Scientist: A tyrosine flanked by phenylalanines lies on the strands of our target, a fibronectin type-III domain of the Drosophila cell adhesion molecule Dscam1.

The target sequence is: KPQNIKVEPVNQTTMRVTWKPPPRTEWNGEILGYYVGYKLSNTNSSYVFETINFITEEGKEHNLELQNLRVYTQYSVVIQAFNKIGAGPLSEEEKQFTAEGTPSQ

The starting 89-residue minibinder is: GSSELDAELAGIEQRFFEALRRADPNDAEAYMAIHNRFFPEAFDVTLDYLEDSGLSEEEREQRAFRAATAVMRRGQERYQEDFARRQRQ

Computed backbone of the complex, before any changes:
């Protein structure tokens, strides 16, 4: 599964997700990309997924900014690598809040 | 793109949307499996359509990736709108 997954608030409505590829011994072929899924934590909401191309440069972190999120709201993030044959194991759920905002009028 | 490719991609998008609609919204693994079923189909269809395009293999793959991603995004957007509508009822 993808390594070193981090979710950090960028602002009130945006979070940045970073990760590294799985260990090479776990690839079972060439990685084509990643599915990054997110949803409101602990709710009966559905996952939204983004598809991210694989970066071939060794040691480079992948990143994705999740935008248009709710202010000061906890989201759950999961990531899975895939190749032309299928997908690897799903990462553990990473939870994080978007940043606080000022009270709205 | 060509009308034949557009029609094939639209068919994939529809089947993908229908598969998402039947899945448990809290089951990330089911959703991942559905993505893995349909992304490669859209990718391969587009790649085959570009076979005689004059593009390099790398460019063909990049275009196929973008096309498949767009199909999945559109299907997911439809699903999210449908899901939200059902929650209001």
């Amino acid at each position: 599964k993808p390594q070193n997954i981090k979710v950090e608030p960028v602002n009130q409505t945006t979070m940045r997700v970073t990760w590294k590829p799985p260990p090479r011994t776990e690839w079972n072929g060439e990685i084509l990309g990643y599915y990054v899924g997110y949803k409101l934590s602990n709710t009966n909401s559905s996952y939204v997924f983004e598809t991210i191309n694989f970066i071939t440069e060794e040691g480079k972190e992948h990143n994705l900014e999740l935008q248009n999120l709710r202010v000061y709201t906890q989201y759950s993030v999961v990531i899975q690598a895939f190749n032309k044959i299928g997908a690897g194991p799903l990462s553990e759920e990473e939870k994080q809040f978007t940043a606080e905002g000022t009270p709205s009028q | 793109g060509s009308s034949e490719l557009d029609a094939e991609l639209a068919g994939i998008e529809q089947r993908f949307f229908e598969a998402l609609r039947r899945a448990d919204p809290n089951d990330a693994e089911a959703y991942m499996a559905i993505h893995n079923r349909f992304f490669p189909e859209a990718f391969d269809v587009t790649l085959d359509y570009l076979e005689d395009s004059g593009l390099s293999e790398e460019e063909r793959e990049q275009r196929a990736f973008r096309a498949a991603t767009a199909v999945m995004r559109r299907g997911q957007e439809r699903y999210q709108e449908d899901f939200a509508r059902r929650q209001r009822q």

Colleague: All structures and binding outcomes here are computed, and none has been measured. The binder lays helices 2 and 3 across those strands, while the loop before helix 2 meets a target loop. Each mutant is compared with the baseline, the best design so far.

Scientist: Tighter or looser binding after N36D and F65Y?

Colleague: Looser, by prediction. In the baseline, binder Asn36 hydrogen-bonds to target Tyr35, and binder Phe65 nestles among target Leu32, Thr51, Ile52, Asn53 and Phe82. The swaps add a charge at one site and a hydroxyl at the other. The mutant has no reliable placement, so either could be responsible.

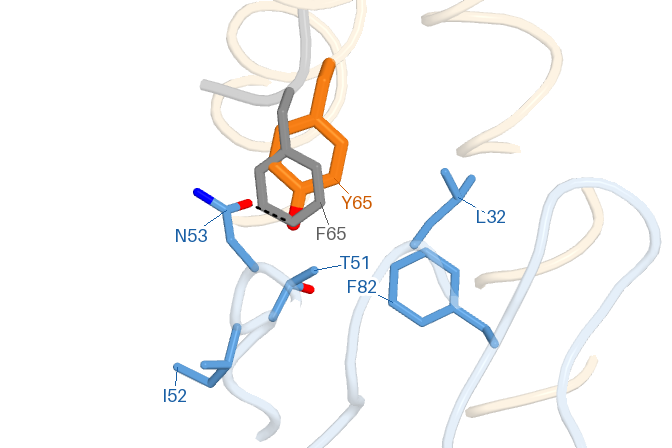
F65Y is shown with the old side chain gray, the new one orange, and target Leu32, Thr51, Ile52, Asn53 and Phe82 blue. Dashes in these pictures mark polar contacts in a single prediction; some don't hold up in repeat predictions, and the text doesn't count them.

Scientist: What is the expected outcome of F39N with F65Y?

Colleague: Probably diminished binding, with the geometry uncertain. Binder Phe39, on helix 2, normally covers target Thr51 and Phe82, and a small amide is a poor substitute for its ring. Tyr65 now appears in two setbacks, though never alone.

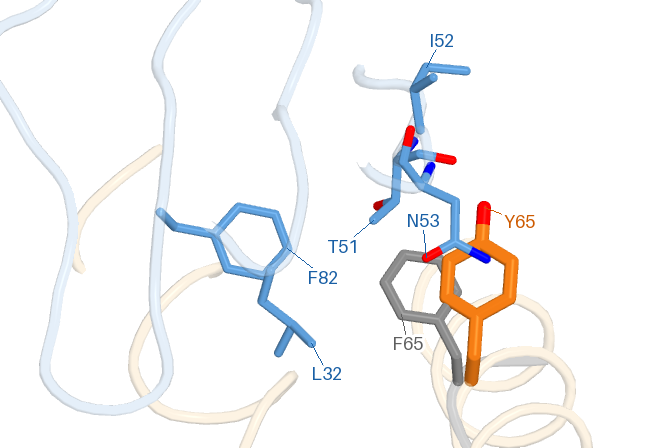
F65Y is overlaid on the earlier design's pose, beside target Leu32, Ile52 and Phe82.

Scientist: Is N36T with Q76W predicted to improve on the baseline?

Colleague: No, a step backward. Binder Gln76, on helix 3, lies against target Val48 and Phe49 and hydrogen-bonds to the latter's backbone. Bulky tryptophan may not reproduce that bond, and threonine at 36 may not reach target Tyr35, but the new contacts are unresolved.

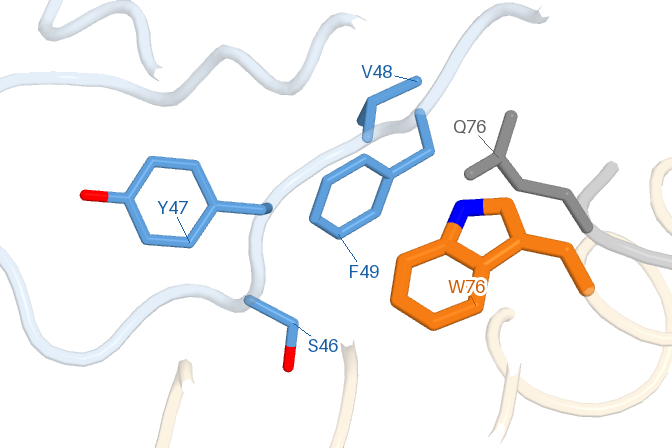
Q76W appears with target Ser46, Tyr47, Val48 and Phe49.

Scientist: Briefly: E29I plus Q80H, and binding?

Colleague: No real predicted effect, so neither is kept. Binder position 29 only grazes target Leu90 with either side chain. At binder position 80, histidine does what glutamine does, hydrogen-bonding to target Ser46 and the Tyr47 backbone while touching Val48.

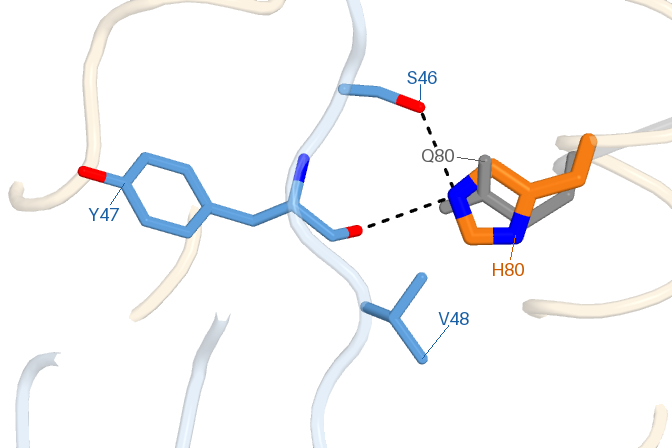
Q80H appears with target Ser46, Tyr47 and Val48.

Scientist: How does A28Y with T69Q stack up against the baseline?

Colleague: Roughly level in predicted binding. Binder Ala28 touches target Tyr47, while tyrosine also reaches Phe49, Val78 and Leu90. Binder Gln69 bonds to the backbone of target Thr51, a residue that threonine only skims. The contacts don't explain why these additions bring no gain, and the baseline stays.

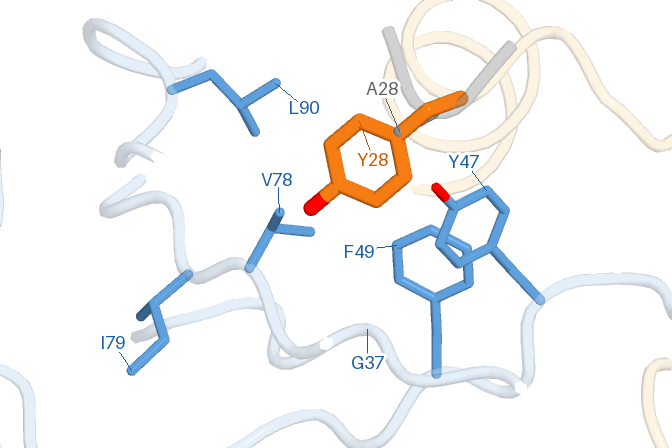
A28Y is shown near target Tyr47, Phe49, Val78 and Leu90.

Scientist: Tighter or looser after N26Y and M32V?

Colleague: Predicted looser, with no dependable arrangement. Asn26 in the binder's loop hydrogen-bonds to target Lys39 and Asn44, and Met32 on helix 2 spans target Tyr35, Phe49, Gln80 and Leu90. Tyrosine may crowd the loop, or valine, which branches close to the backbone, may suit the helix poorly.

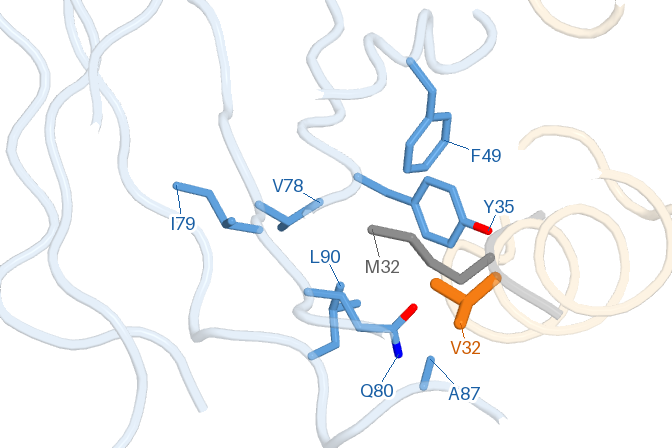
M32V is overlaid on the earlier design's pose, near target Tyr35, Phe49, Gln80 and Leu90.

Scientist: What is expected from P25L with Q80F?

Colleague: Probably diminished binding. Binder Pro25 rests against target Ser46, and leucine would make its loop less rigid. Phenylalanine cannot make the hydrogen bonds that binder Gln80 offers target Ser46 and Tyr47. Both explanations are inferences, since the mutant's position is unclear.

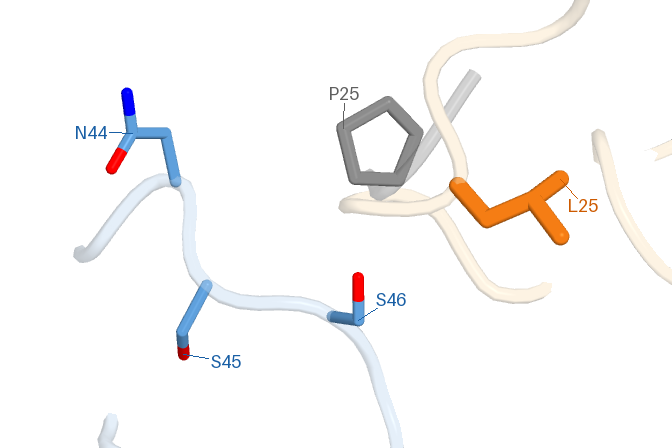
P25L appears with target Asn44, Ser45 and Ser46.

Scientist: Is M32Q with Q76R a predicted improvement?

Colleague: No, a step backward, without a trustworthy model of the complex. Glutamine brings a polar amide to the largely hydrophobic patch around target Phe49 and Leu90. Arginine puts a longer, charged group where binder Gln76 meets the target backbone. Either could cost something.

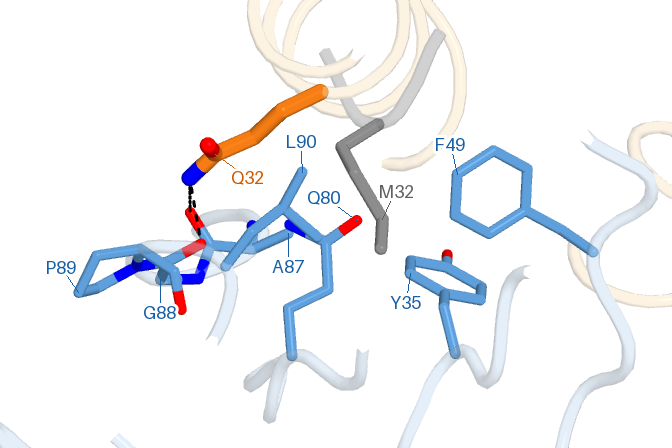
M32Q is shown near target Tyr35, Phe49, Gln80 and Leu90.

Scientist: Briefly: Y31M plus M32A, and binding?

Colleague: The pair improves predicted binding and enters the baseline. Binder Tyr31 touches target Phe49, whereas flexible methionine reaches Tyr47 too. Binder Ala32 retains only the contact with target Phe49. Meanwhile, binder Pro25 gains a backbone-to-backbone hydrogen bond with target Tyr47, and binder Asn26 bonds to the target Ser45 backbone. Less bulk on helix 2 may let the loop settle, though neither swap is isolated.

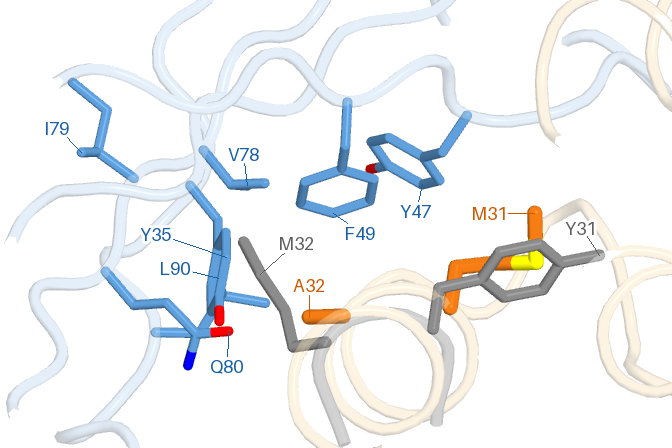
M32A and Y31M appear with target Tyr35, Tyr47, Phe49 and Leu90.

Scientist: How does A32E with Q76R stack up?

Colleague: Far behind in predicted binding, and it cannot be placed reliably. Glutamate puts a charge where binder Ala32 meets the ring of target Phe49, and shielding a charge from water is costly. Arg76 may again disturb the backbone bond, so the blame cannot be divided.

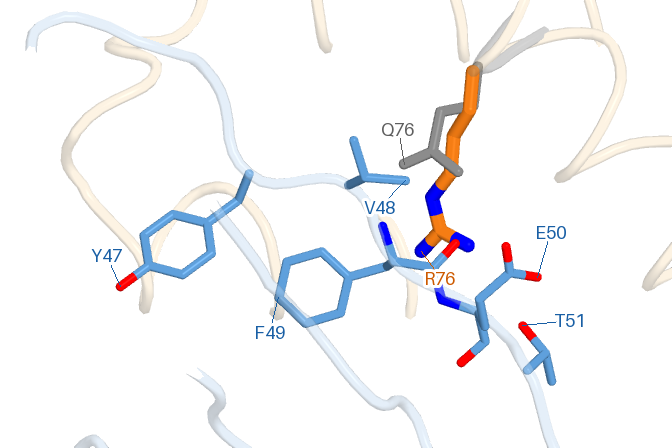
Q76R is overlaid on the earlier design's pose, beside target Val48, Phe49 and Glu50.

Scientist: Tighter or looser after R73K and Q80D?

Colleague: Looser, as modelled. Binder Arg73 has no lasting target contact, and lysine merely brushes target Glu50. Binder Asp80 loses glutamine's bond to target Ser46 and most of its contact with Val48, while binder Gln76 stops resting against target Phe49. The shorter, charged aspartate seems the likelier cause.

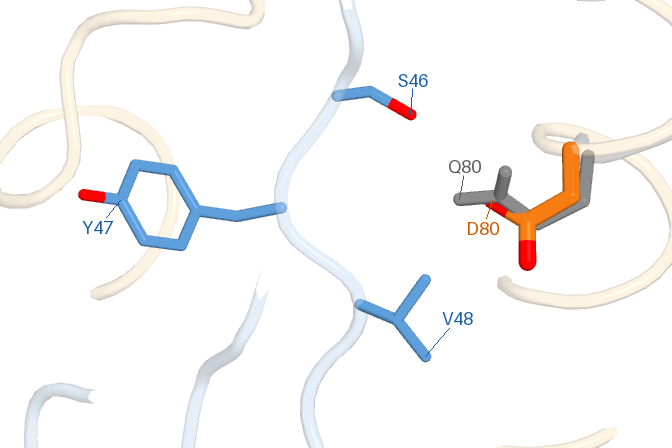
Q80D appears with target Ser46, Tyr47 and Val48.

Scientist: What is the expected outcome of N26M with P40L?

Colleague: Probably improved binding, and both are carried forward. Binder Pro40 hardly reaches target Tyr35, whereas leucine lies against target Lys84. Removing proline may also regularize helix 2, where His35 gains a hydrogen bond to target Thr51 and Ala32 gains contact with target Leu90.

There are losses too. Binder Met26 touches target Asn44 but gives up asparagine's hydrogen bonds. The binder's Pro25 backbone bond goes, as do its Met31 contact with target Phe49 and Phe83 contact with target Ser46. Leucine may be outweighing a cost in the loop, but that is an inference.

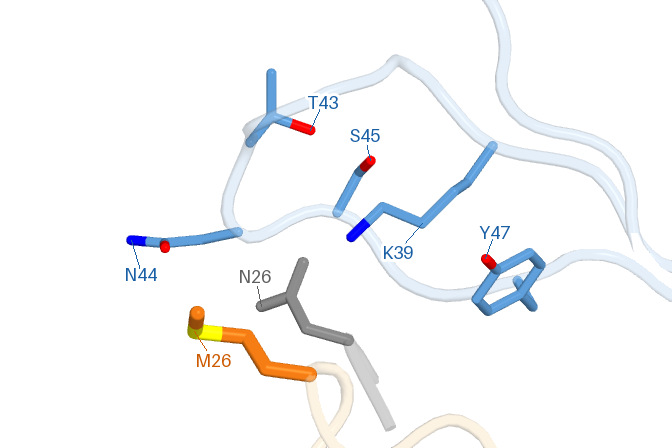
N26M is shown near target Lys39, Thr43, Asn44 and Ser45.

Scientist: Is P25A with F43Y predicted to be an improvement?

Colleague: No, roughly equal, so the baseline stands. Alanine preserves proline's contact with target Ser46. Binder Phe43, on helix 2, touches target Leu32 and Lys84, and tyrosine keeps only Leu32. These modest changes appear tolerable together.

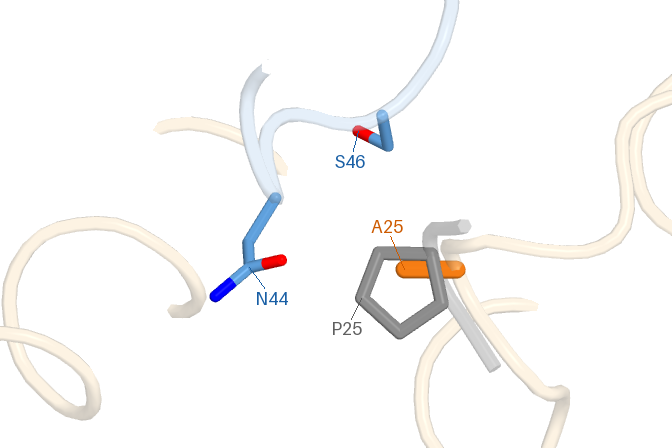
P25A appears with target Asn44 and Ser46.

Scientist: Briefly: F39V plus E61Q, and binding?

Colleague: They impair predicted binding greatly, leaving no convincing fit. In the baseline, binder Phe39 spans target Tyr35, Thr51 and Phe82, a surface valine is probably too small to cover. Binder Glu61, on helix 3, forms a salt bridge with target Lys84, which neutral glutamine cannot do. Both losses may matter.

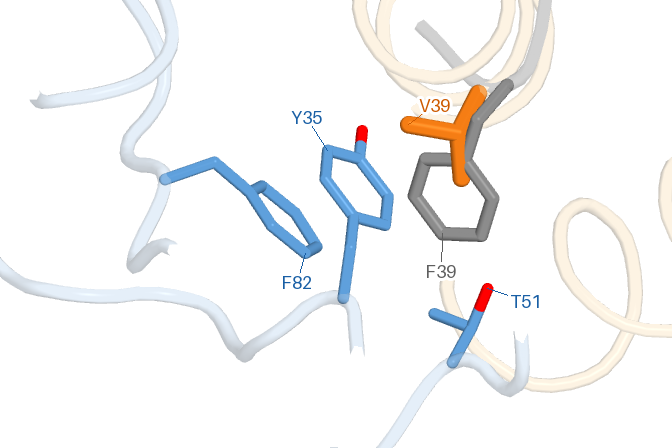
F39V appears with target Tyr35, Thr51 and Phe82.

Scientist: How does P25V with F65A stack up?

Colleague: Far behind, the predictions say. Binder Ala65 abandons the ring's contacts with target Leu32, Thr51, Ile52 and Phe82, and only grazes Asn53. Binder His35 also loses its hold on target Tyr35 and Thr51. Binder Val25 adds contact with target Ser45, and binder Gln80 bonds to the target Tyr47 backbone again, but these don't compensate. The missing ring is the most plausible cause.

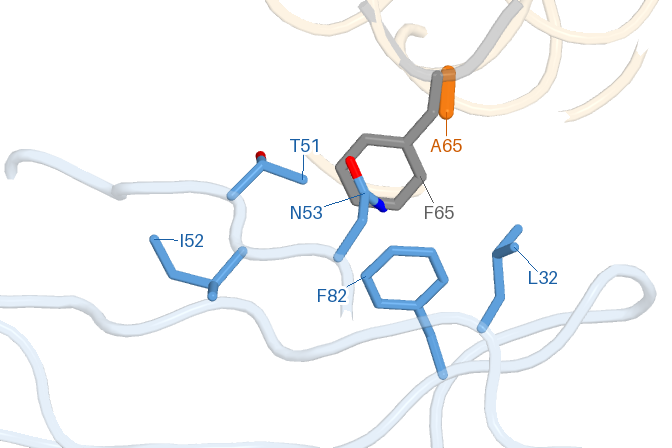
F65A is shown among target Leu32, Thr51, Ile52, Asn53 and Phe82.

Scientist: Tighter or looser after M26N and N36D?

Colleague: Tighter, by prediction, and both stay. Binder Asn26 trades methionine's contact with target Asn44 for hydrogen bonds to Lys39 and the Thr43 backbone. Binder Asp36 keeps the bond to target Tyr35, adds contact with Gly86 and bonds to the Ala87 backbone, as suits a carboxylate with two accepting oxygens. The binder's Pro25 backbone bond returns, and its Met31 and Phe83 gain contact with target Tyr47 and Ser46 respectively, although its Ala32 leaves target Leu90.

N36D also belongs to the first mutant, which casts suspicion on F65Y there, though the surrounding sequence differs.

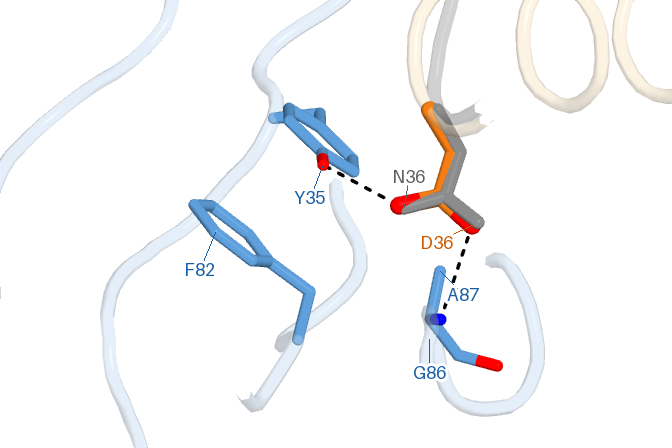
N36D appears with target Tyr35, Phe82, Gly86 and Ala87.

Scientist: Which design is best overall?

Colleague: That last mutant, whose predicted binding is far better than the start's, with a confidently modelled interface. It carries Y31M, M32A, N36D and P40L, with position 26 back to asparagine.

Its sequence is: GSSELDAELAGIEQRFFEALRRADPNDAEAMAAIHDRFFLEAFDVTLDYLEDSGLSEEEREQRAFRAATAVMRRGQERYQEDFARRQRQ

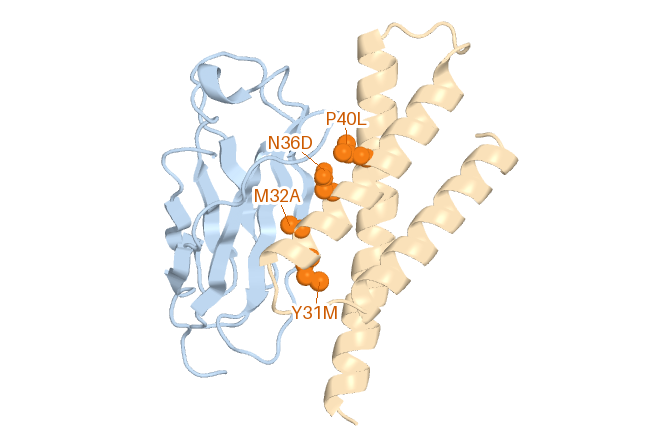
The final complex shows the target in pale blue and the binder in pale orange, with side chains that differ from the start as orange spheres.

Scientist: So what does this target want from a binder?

Colleague: The predictions favor phenylalanines at binder positions 39 and 65, covering the surface around target Thr51 and Phe82, with Leu40, Phe43 and acidic Glu61 around target Lys84. They favor flexible Met31 paired with small Ala32 facing target Tyr47 and Phe49.

They also favor polar groups of suitable reach: binder Asn26 for target Lys39, His35 for target Thr51, Asp36 for target Tyr35 and Ala87, Gln76 for the target Phe49 backbone, and glutamine or histidine at 80 for target Ser46.

They argue against shrinking either central ring, and against tyrosine at binder position 65, proline at 40, valine or polar residues at 32, bulkier residues at 76, and phenylalanine or aspartate at 80. Because every mutant pairs two swaps, each single-position preference remains an inference.